# A nanobody against a Bacillota cupin

Our target is a cupin from Bacillota: MKFFRFSKDTGQSVERYESRSVIYSRIAQTFTPARIGFMYVEPEGIIGIHEAPTPQLFLVVQGEGWIRRQSNAKVVITTGEGVFFDKGELHESGSVLGMTCIIVQSDEFNSQIIVL

Our starting nanobody, numbered sequentially along the chain: QVQLVETGGGLVQAGGSLRLSCVASGGVSGILSMGWFRQAPGKERDFVAGIRWSDGSTYYQDSVKGRFTISRDNAKNTVYLQMNSLKPEDTAVYYCKASLATGGPLAGLEEVWGRGTLVTVSS

Predicted starting complex, target first:
Amino acid sequence: MKFFRFSKDTGQSVERYESRSVIYSRIAQTFTPARIGFMYVEPEGIIGIHEAPTPQLFLVVQGEGWIRRQSNAKVVITTGEGVFFDKGELHESGSVLGMTCIIVQSDEFNSQIIVL
Amino acid sequence: QVQLVETGGGLVQAGGSLRLSCVASGGVSGILSMGWFRQAPGKERDFVAGIRWSDGSTYYQDSVKGRFTISRDNAKNTVYLQMNSLKPEDTAVYYCKASLATGGPLAGLEEVWGRGTLVTVSS
């Protein structure tokens, strides 16, 4: 799994269309159909350990939580951070006080992710 | 090395009020959240209320909304639980919990529990 940031400091100013005070942070590009969903993790919520069924982006857009591989220590993940899982990677996630995540699944990504 | 100490538990009649306190000590840094759980006899430990340290947002179990209020004093690393309109079903050992980020980017999560304080609500 690869941890990365997409927070404002990783982005670039948008000058096109007479835009002002706009920053765009590019994450990834898909080359096959994508499935996109929101995941709302409530306080003490856990997404139980499982294999990623496809290559997958896990993007924290609100709150904070944790990610771990099987039996490993939990790693904190916060707003503006994400994780990329290869197909078949075992992982578990959760949040103490809740978080909102965007999940993007596709068979093929252009991996220009800035790794932490 | 972080330690949590709860105070304020006791015996109270139904309809009464209690205020719990939890002080975090021992080189406290990187607090992500603090909150309260409770465990009634023969039951699992359940979430009651929590406060996010970065912005003070509060979260409550549905059964305590409107009756309990969580608050904090950042300078003292202390969280409070004001419990009003107490019911016999609120009888439990109340535990303080803190979650902390250890280190910089890719920080580990550390979870610390207090020893608990007994709250008994009689009819």

Every structure and every effect on binding here comes from computation, not measurement.

## G50→D

We begin in the nanobody's CDR2, where G50 grazes the target's L97. With aspartate there, predicted affinity falls, and no reliable pose emerges. A charge may be hard to accommodate beside that leucine, so the starting design remains our baseline.

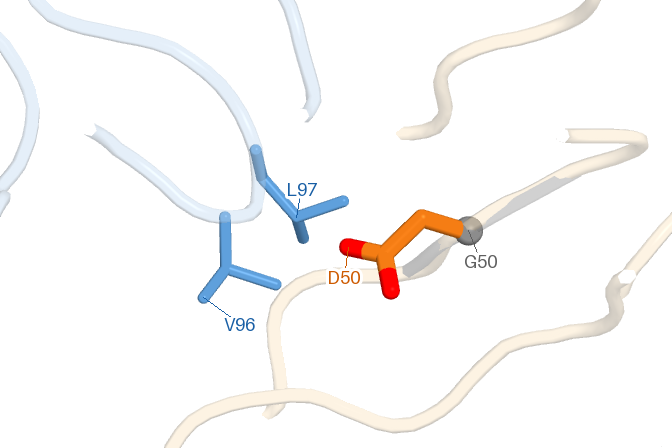
G50→D on the baseline pose near target V96 and L97, with the old residue gray, the new one orange and the target blue. In every panel, a dashed line is a polar contact in that particular model; the text goes by what most predictions agree on, which may be fewer bonds.

## A101→G, A107→N and L109→Q

Now to CDR3. A101 brushes the target's V76, and A107 pairs with that valine backbone to backbone. L109 lies against target W66, K74 and V76, with a backbone hydrogen bond to K74. Predicted affinity falls, and the pose is uncertain. Polar amides may suit this greasy patch poorly.

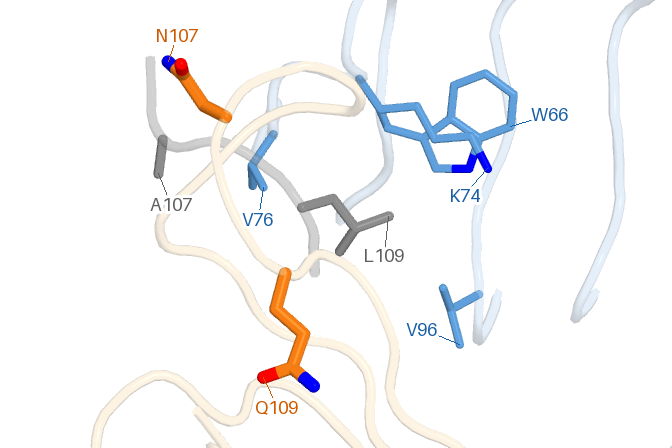
A107→N and L109→Q on the baseline pose, by target W66, K74, V76 and V96.

## S33→L, G50→T and R52→Y

S33 in CDR1 rests on target L97, which G50 just reaches. R52 in CDR2 forms a salt bridge with target E64 and a hydrogen bond to the backbone of G98. Together these substitutions lower predicted affinity, leaving no dependable pose. Tyrosine cannot replace the charge pair, and the other two may add crowding.

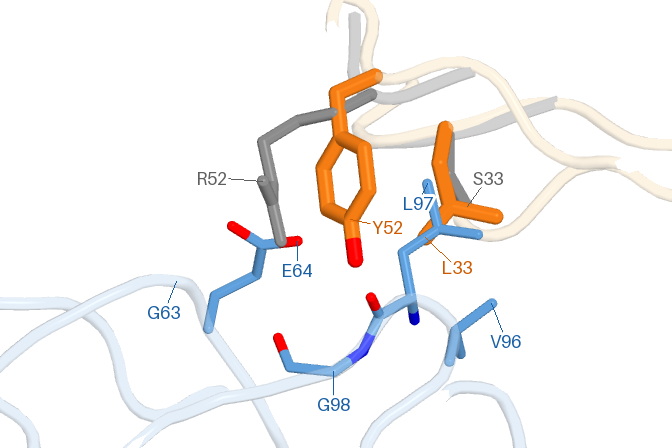
R52→Y and S33→L on the baseline pose, near target E64, L97 and G98.

## S99→A

S99, in CDR3, makes only glancing contact with target V96. Take away its hydroxyl, and predicted affinity rises sharply. Alanine now settles against the valine, probably because a methyl group is easier to bury there than a polar one. This design becomes the baseline.

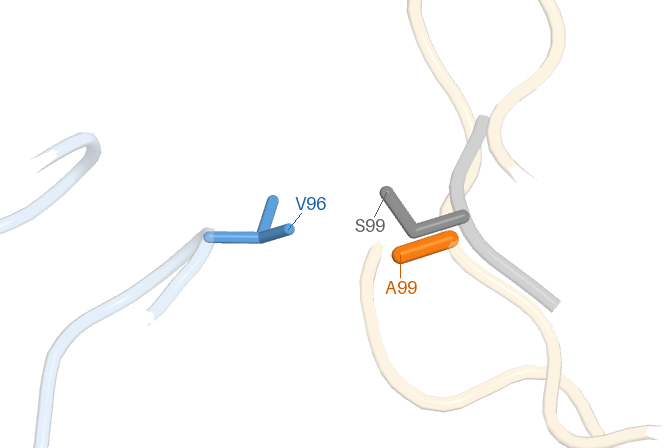
S99→A beside target V96.

## L32→R and G108→I

In this baseline, L32 of CDR1 touches target E64 and V76, while G108 of CDR3 skims K74 and V76. Predicted affinity rises, and we keep both substitutions. Isoleucine adds packing on target A73 and V75. Arginine leaves V76 and takes over the E64 salt bridge from our R52. Since that bridge merely changes hands, the added packing is the likelier benefit, though we cannot separate the two.

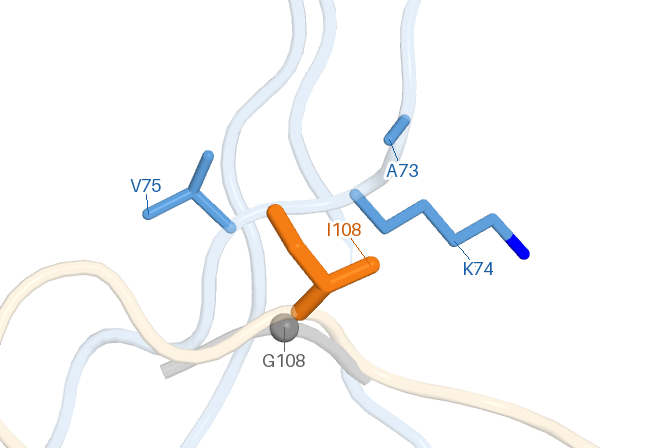
G108→I with target A73, K74 and V75.

## R52→V, Y59→N and K97→D

R52 still bonds to the target's G98 backbone, and Y59 in CDR2 leans on target L97. The nanobody's own K97, in CDR3, pairs with target E44. We see a steep fall in predicted affinity, with no trustworthy pose. Aspartate would face a like charge, and the shorter CDR2 side chains probably give up contact.

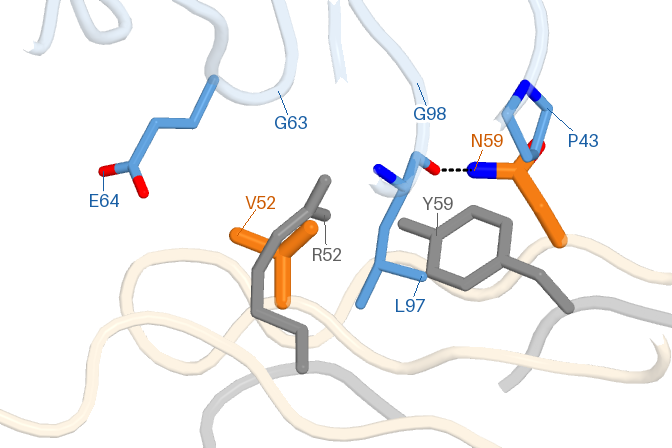
Y59→N and R52→V near target P43, E64, L97 and G98.

## R32→L, L106→I and I108→G

Here we undo R32, which pairs with target E64, and I108, which covers A73 and V75. We also change L106, a CDR3 residue against target F3 and V75. Predicted affinity falls. L32 returns to V76 and R52 regains E64, but I106 misses F3 and glycine hardly reaches the target. Lost CDR3 packing is a plausible cause.

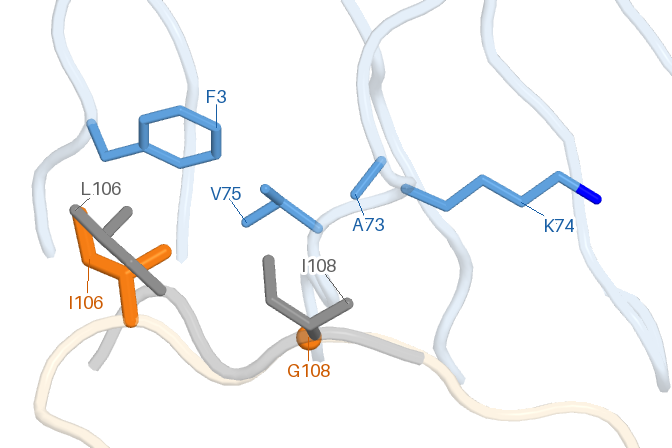
I108→G and L106→I by target F3, A73, K74 and V75.

## L106→M, A107→F and L109→F

Back on the baseline, L106 contacts target F3 and V75, A107 bonds to V76, and L109 covers W66, K74 and V76. Predicted affinity falls a long way. Those contacts survive, and F107 and F109 even add packing on V76 and V96, respectively. But our I108 loses V75, and our E111 loses its salt bridge to K74. The rings may be pushing the loop out of place.

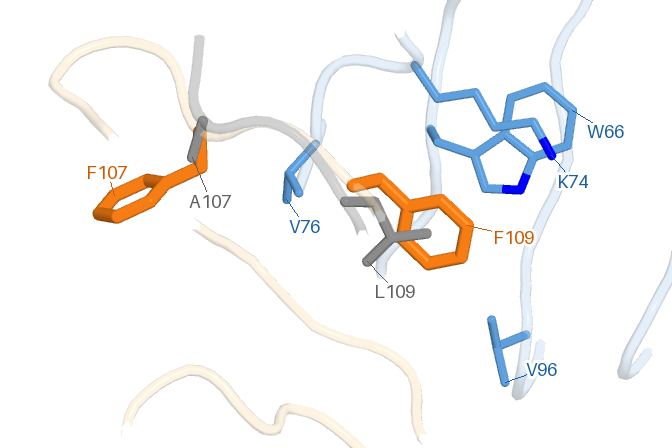
L109→F and A107→F against target W66, K74, V76 and V96.

## G50→R, L109→M and E111→D

G50 borders target L97, and L109 occupies its patch by W66. E111 pairs with target K74 while sitting near the like charge of E44. The result is a large fall in predicted affinity and an unresolved pose. Arginine may not fit at 50, and the shorter aspartate may struggle to reach the lysine.

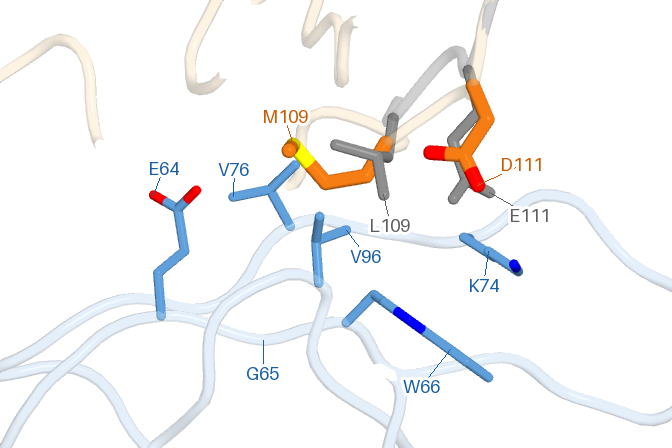
L109→M and E111→D on the baseline pose, near target W66, K74, V76 and V96.

## I108→G and E110→K

I108 sits on target A73 and V75, whereas E110 has no lasting partner on the target. Predicted affinity falls steeply. Glycine keeps just a light touch on K74, and K110 finds no partner either. This again suggests that the isoleucine matters, though the charge reversal could act in ways the contacts don't show.

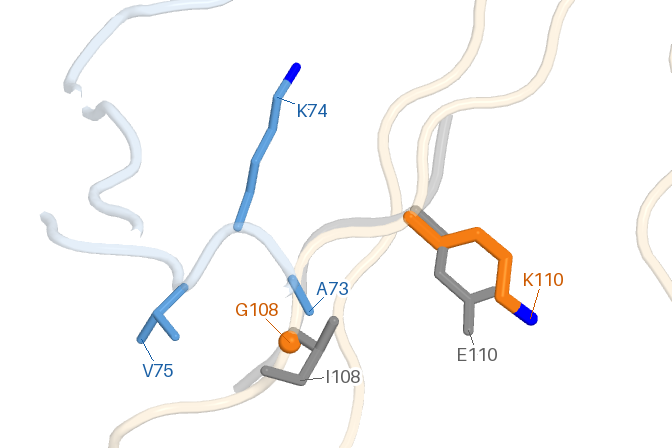
I108→G and E110→K, with target A73, K74 and V75.

## A101→I and L109→E

A101 lies at the edge of target V76, and L109 spans W66, K74 and V76. With this pair, predicted affinity falls heavily and no convincing pose is found. Even with a lysine nearby, burying glutamate against tryptophan and valine is probably costly, and isoleucine may crowd the loop.

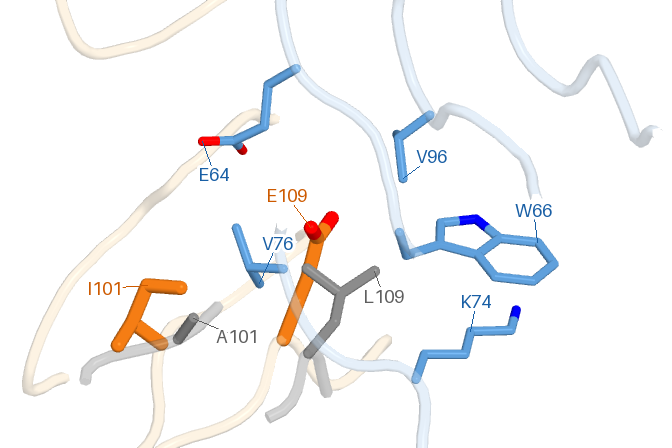
L109→E and A101→I on the baseline pose, near target W66, K74 and V76.

## K97→N and L106→Y

Our K97 supplies the salt bridge to target E44, and L106 meets F3 and V75. Predicted affinity falls. Tyrosine keeps F3, reaches E81 and bonds to the F4 backbone, while our E111 picks up V96. However, asparagine gives up the bridge, and both 106 and 108 come off V75. Those losses apparently outweigh the gains.

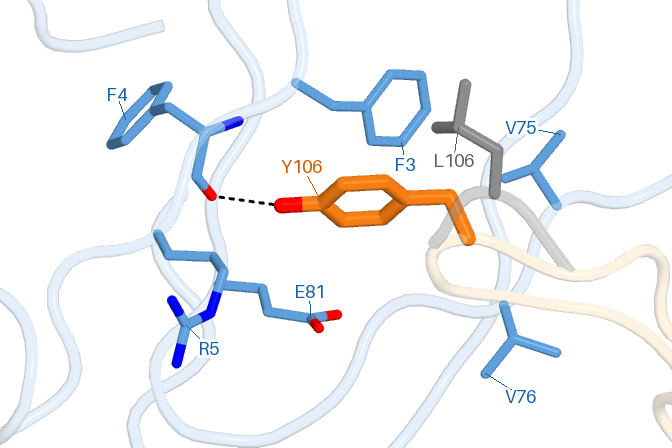
L106→Y among target F3, F4, V75 and E81.

## R32→L, Y59→H and P105→F

R32 holds target E64, Y59 rests on L97, and P105 in CDR3 makes no steady contact. This time predicted affinity rises, giving us a new baseline with all three substitutions. Phenylalanine spreads across target F3, F4, R5 and E81, histidine moves to P43, and L32 returns to V76. Our R52 recovers E64 and adds a bond to the L97 backbone. Both the aromatic packing and the better engaged arginine could contribute.

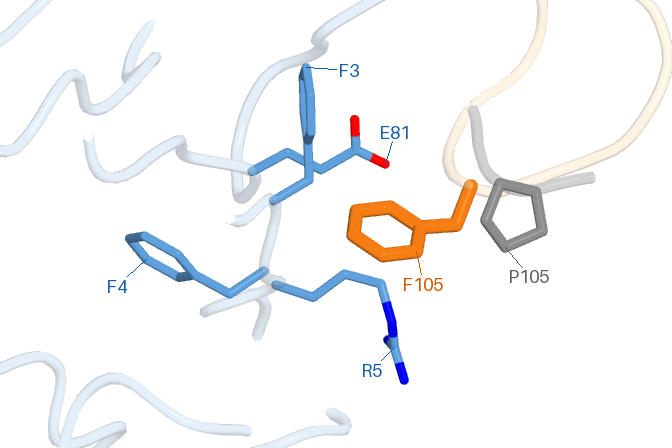
P105→F with target F3, F4, R5 and E81.

## R52→N

So let's look at R52 alone. It lies along target E64 and L97, pairs with the glutamate's charge, and bonds to the backbones of L97 and G98. With asparagine, predicted affinity falls sharply. Only hydrogen bonding to E64 remains, which suggests that the site needs arginine's reach and charge.

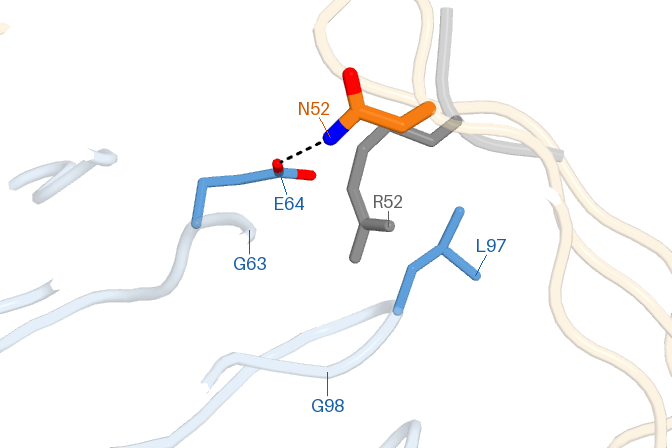
R52→N near target E64, L97 and G98.

## A107→V

A107 meets target V76 through its backbone. Enlarging it to valine brings a large fall in predicted affinity. The hydrogen bond persists and valine adds packing on V76, but our A101 loses that residue and F105 slips off F3 and F4. As with phenylalanine here, extra bulk seems to displace the neighbors.

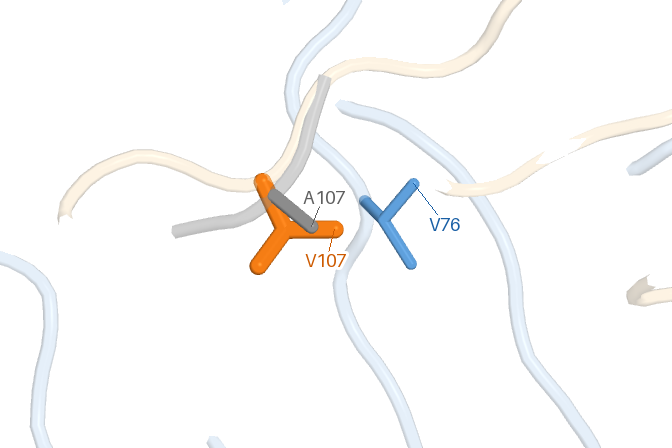
A107→V beside target V76.

## A101→G, F105→L and L109→R

By now A101 sits firmly on target V76. F105 covers F3, F4, R5 and E81, and L109 holds W66, K74 and V76. Predicted affinity falls far, and the nanobody cannot be placed with confidence. The smaller residues likely shed packing, while arginine would bring positive charge up against K74.

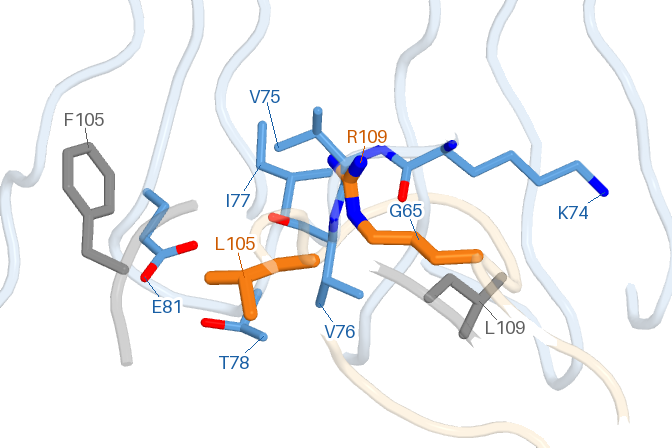
F105→L and L109→R on the baseline pose, near target K74, V76 and E81.

## R52→H, F105→W and L106→D

R52 ties together target E64, L97 and G98, while F105 and L106 share the region around F3. Again the fall in predicted affinity is large. Histidine bonds to E64 and the L97 backbone but makes no salt bridge, and neither W105 nor D106 keeps steady contact. Gains at our L32, H59 and K97 apparently cannot compensate. Tryptophan may simply be pulled away by its charged neighbor.

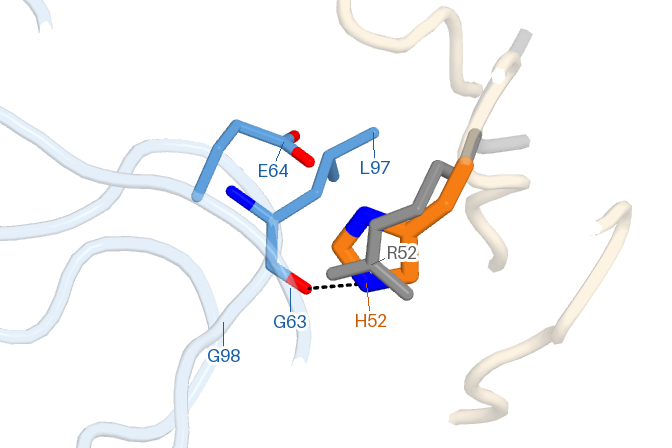
R52→H near target E64, L97 and G98.

## I51→W, R52→I and F105→E

I51 in CDR2 scarcely reaches target L97, R52 anchors at E64, and F105 lies by F3. Predicted affinity falls substantially. Tryptophan adds no contact, isoleucine packs on G63, E64 and L97 without polar bonds, and glutamate disengages. Our H59 also leaves P43. New contacts from our S33, F37 and D55 seem a poor trade for the salt bridge and aromatic packing.

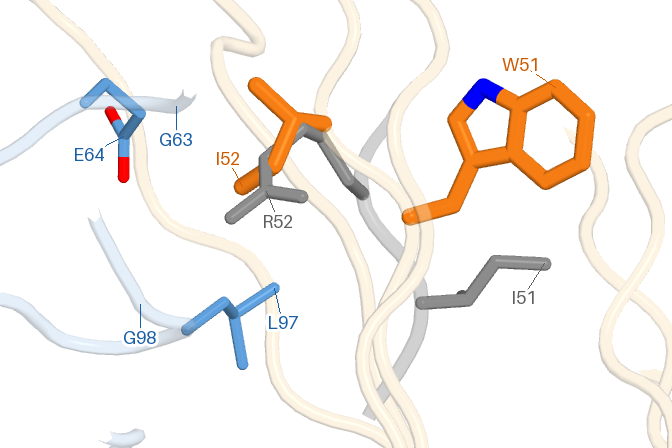
R52→I and I51→W near target G63, E64 and L97.

## What this target wants

Our best design carries Y59→H, S99→A, P105→F and G108→I, with a confidently modelled interface and much higher predicted affinity than the start: QVQLVETGGGLVQAGGSLRLSCVASGGVSGILSMGWFRQAPGKERDFVAGIRWSDGSTHYQDSVKGRFTISRDNAKNTVYLQMNSLKPEDTAVYYCKAALATGGFLAILEEVWGRGTLVTVSS

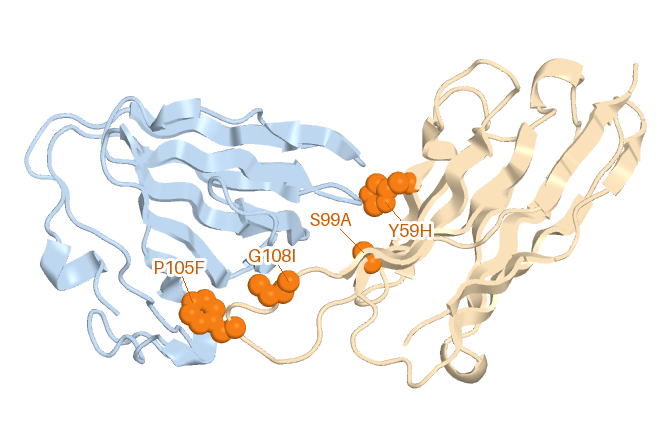
The final complex, with the target pale blue, the nanobody pale orange and changed side chains as orange spheres.

The predictions favor a closely fitted, hydrophobic CDR3 along the target's strands: phenylalanine at 105 over F3 to R5, leucine at 106 on F3 and V75, isoleucine at 108 on A73 and V75, and leucine at 109 by W66. Alanines suit 99, against V96, and 107, whose backbone joins that of 109 in bonding to the target's V76 and K74.

Around that core, they favor complementary charges: our R52 with target E64, K97 with E44, and E111 with K74. Framework residues F37 and F47, together with H59, cover the target's P43, E44 and L97.

They disfavor aspartate at 50, bulk at 107 and loss of arginine at 52, each tested alone. Polar or charged replacements at 105, 106 and 109 also fare poorly, though only in combinations. Above all, an added contact is not expected to help if it dislodges its neighbors.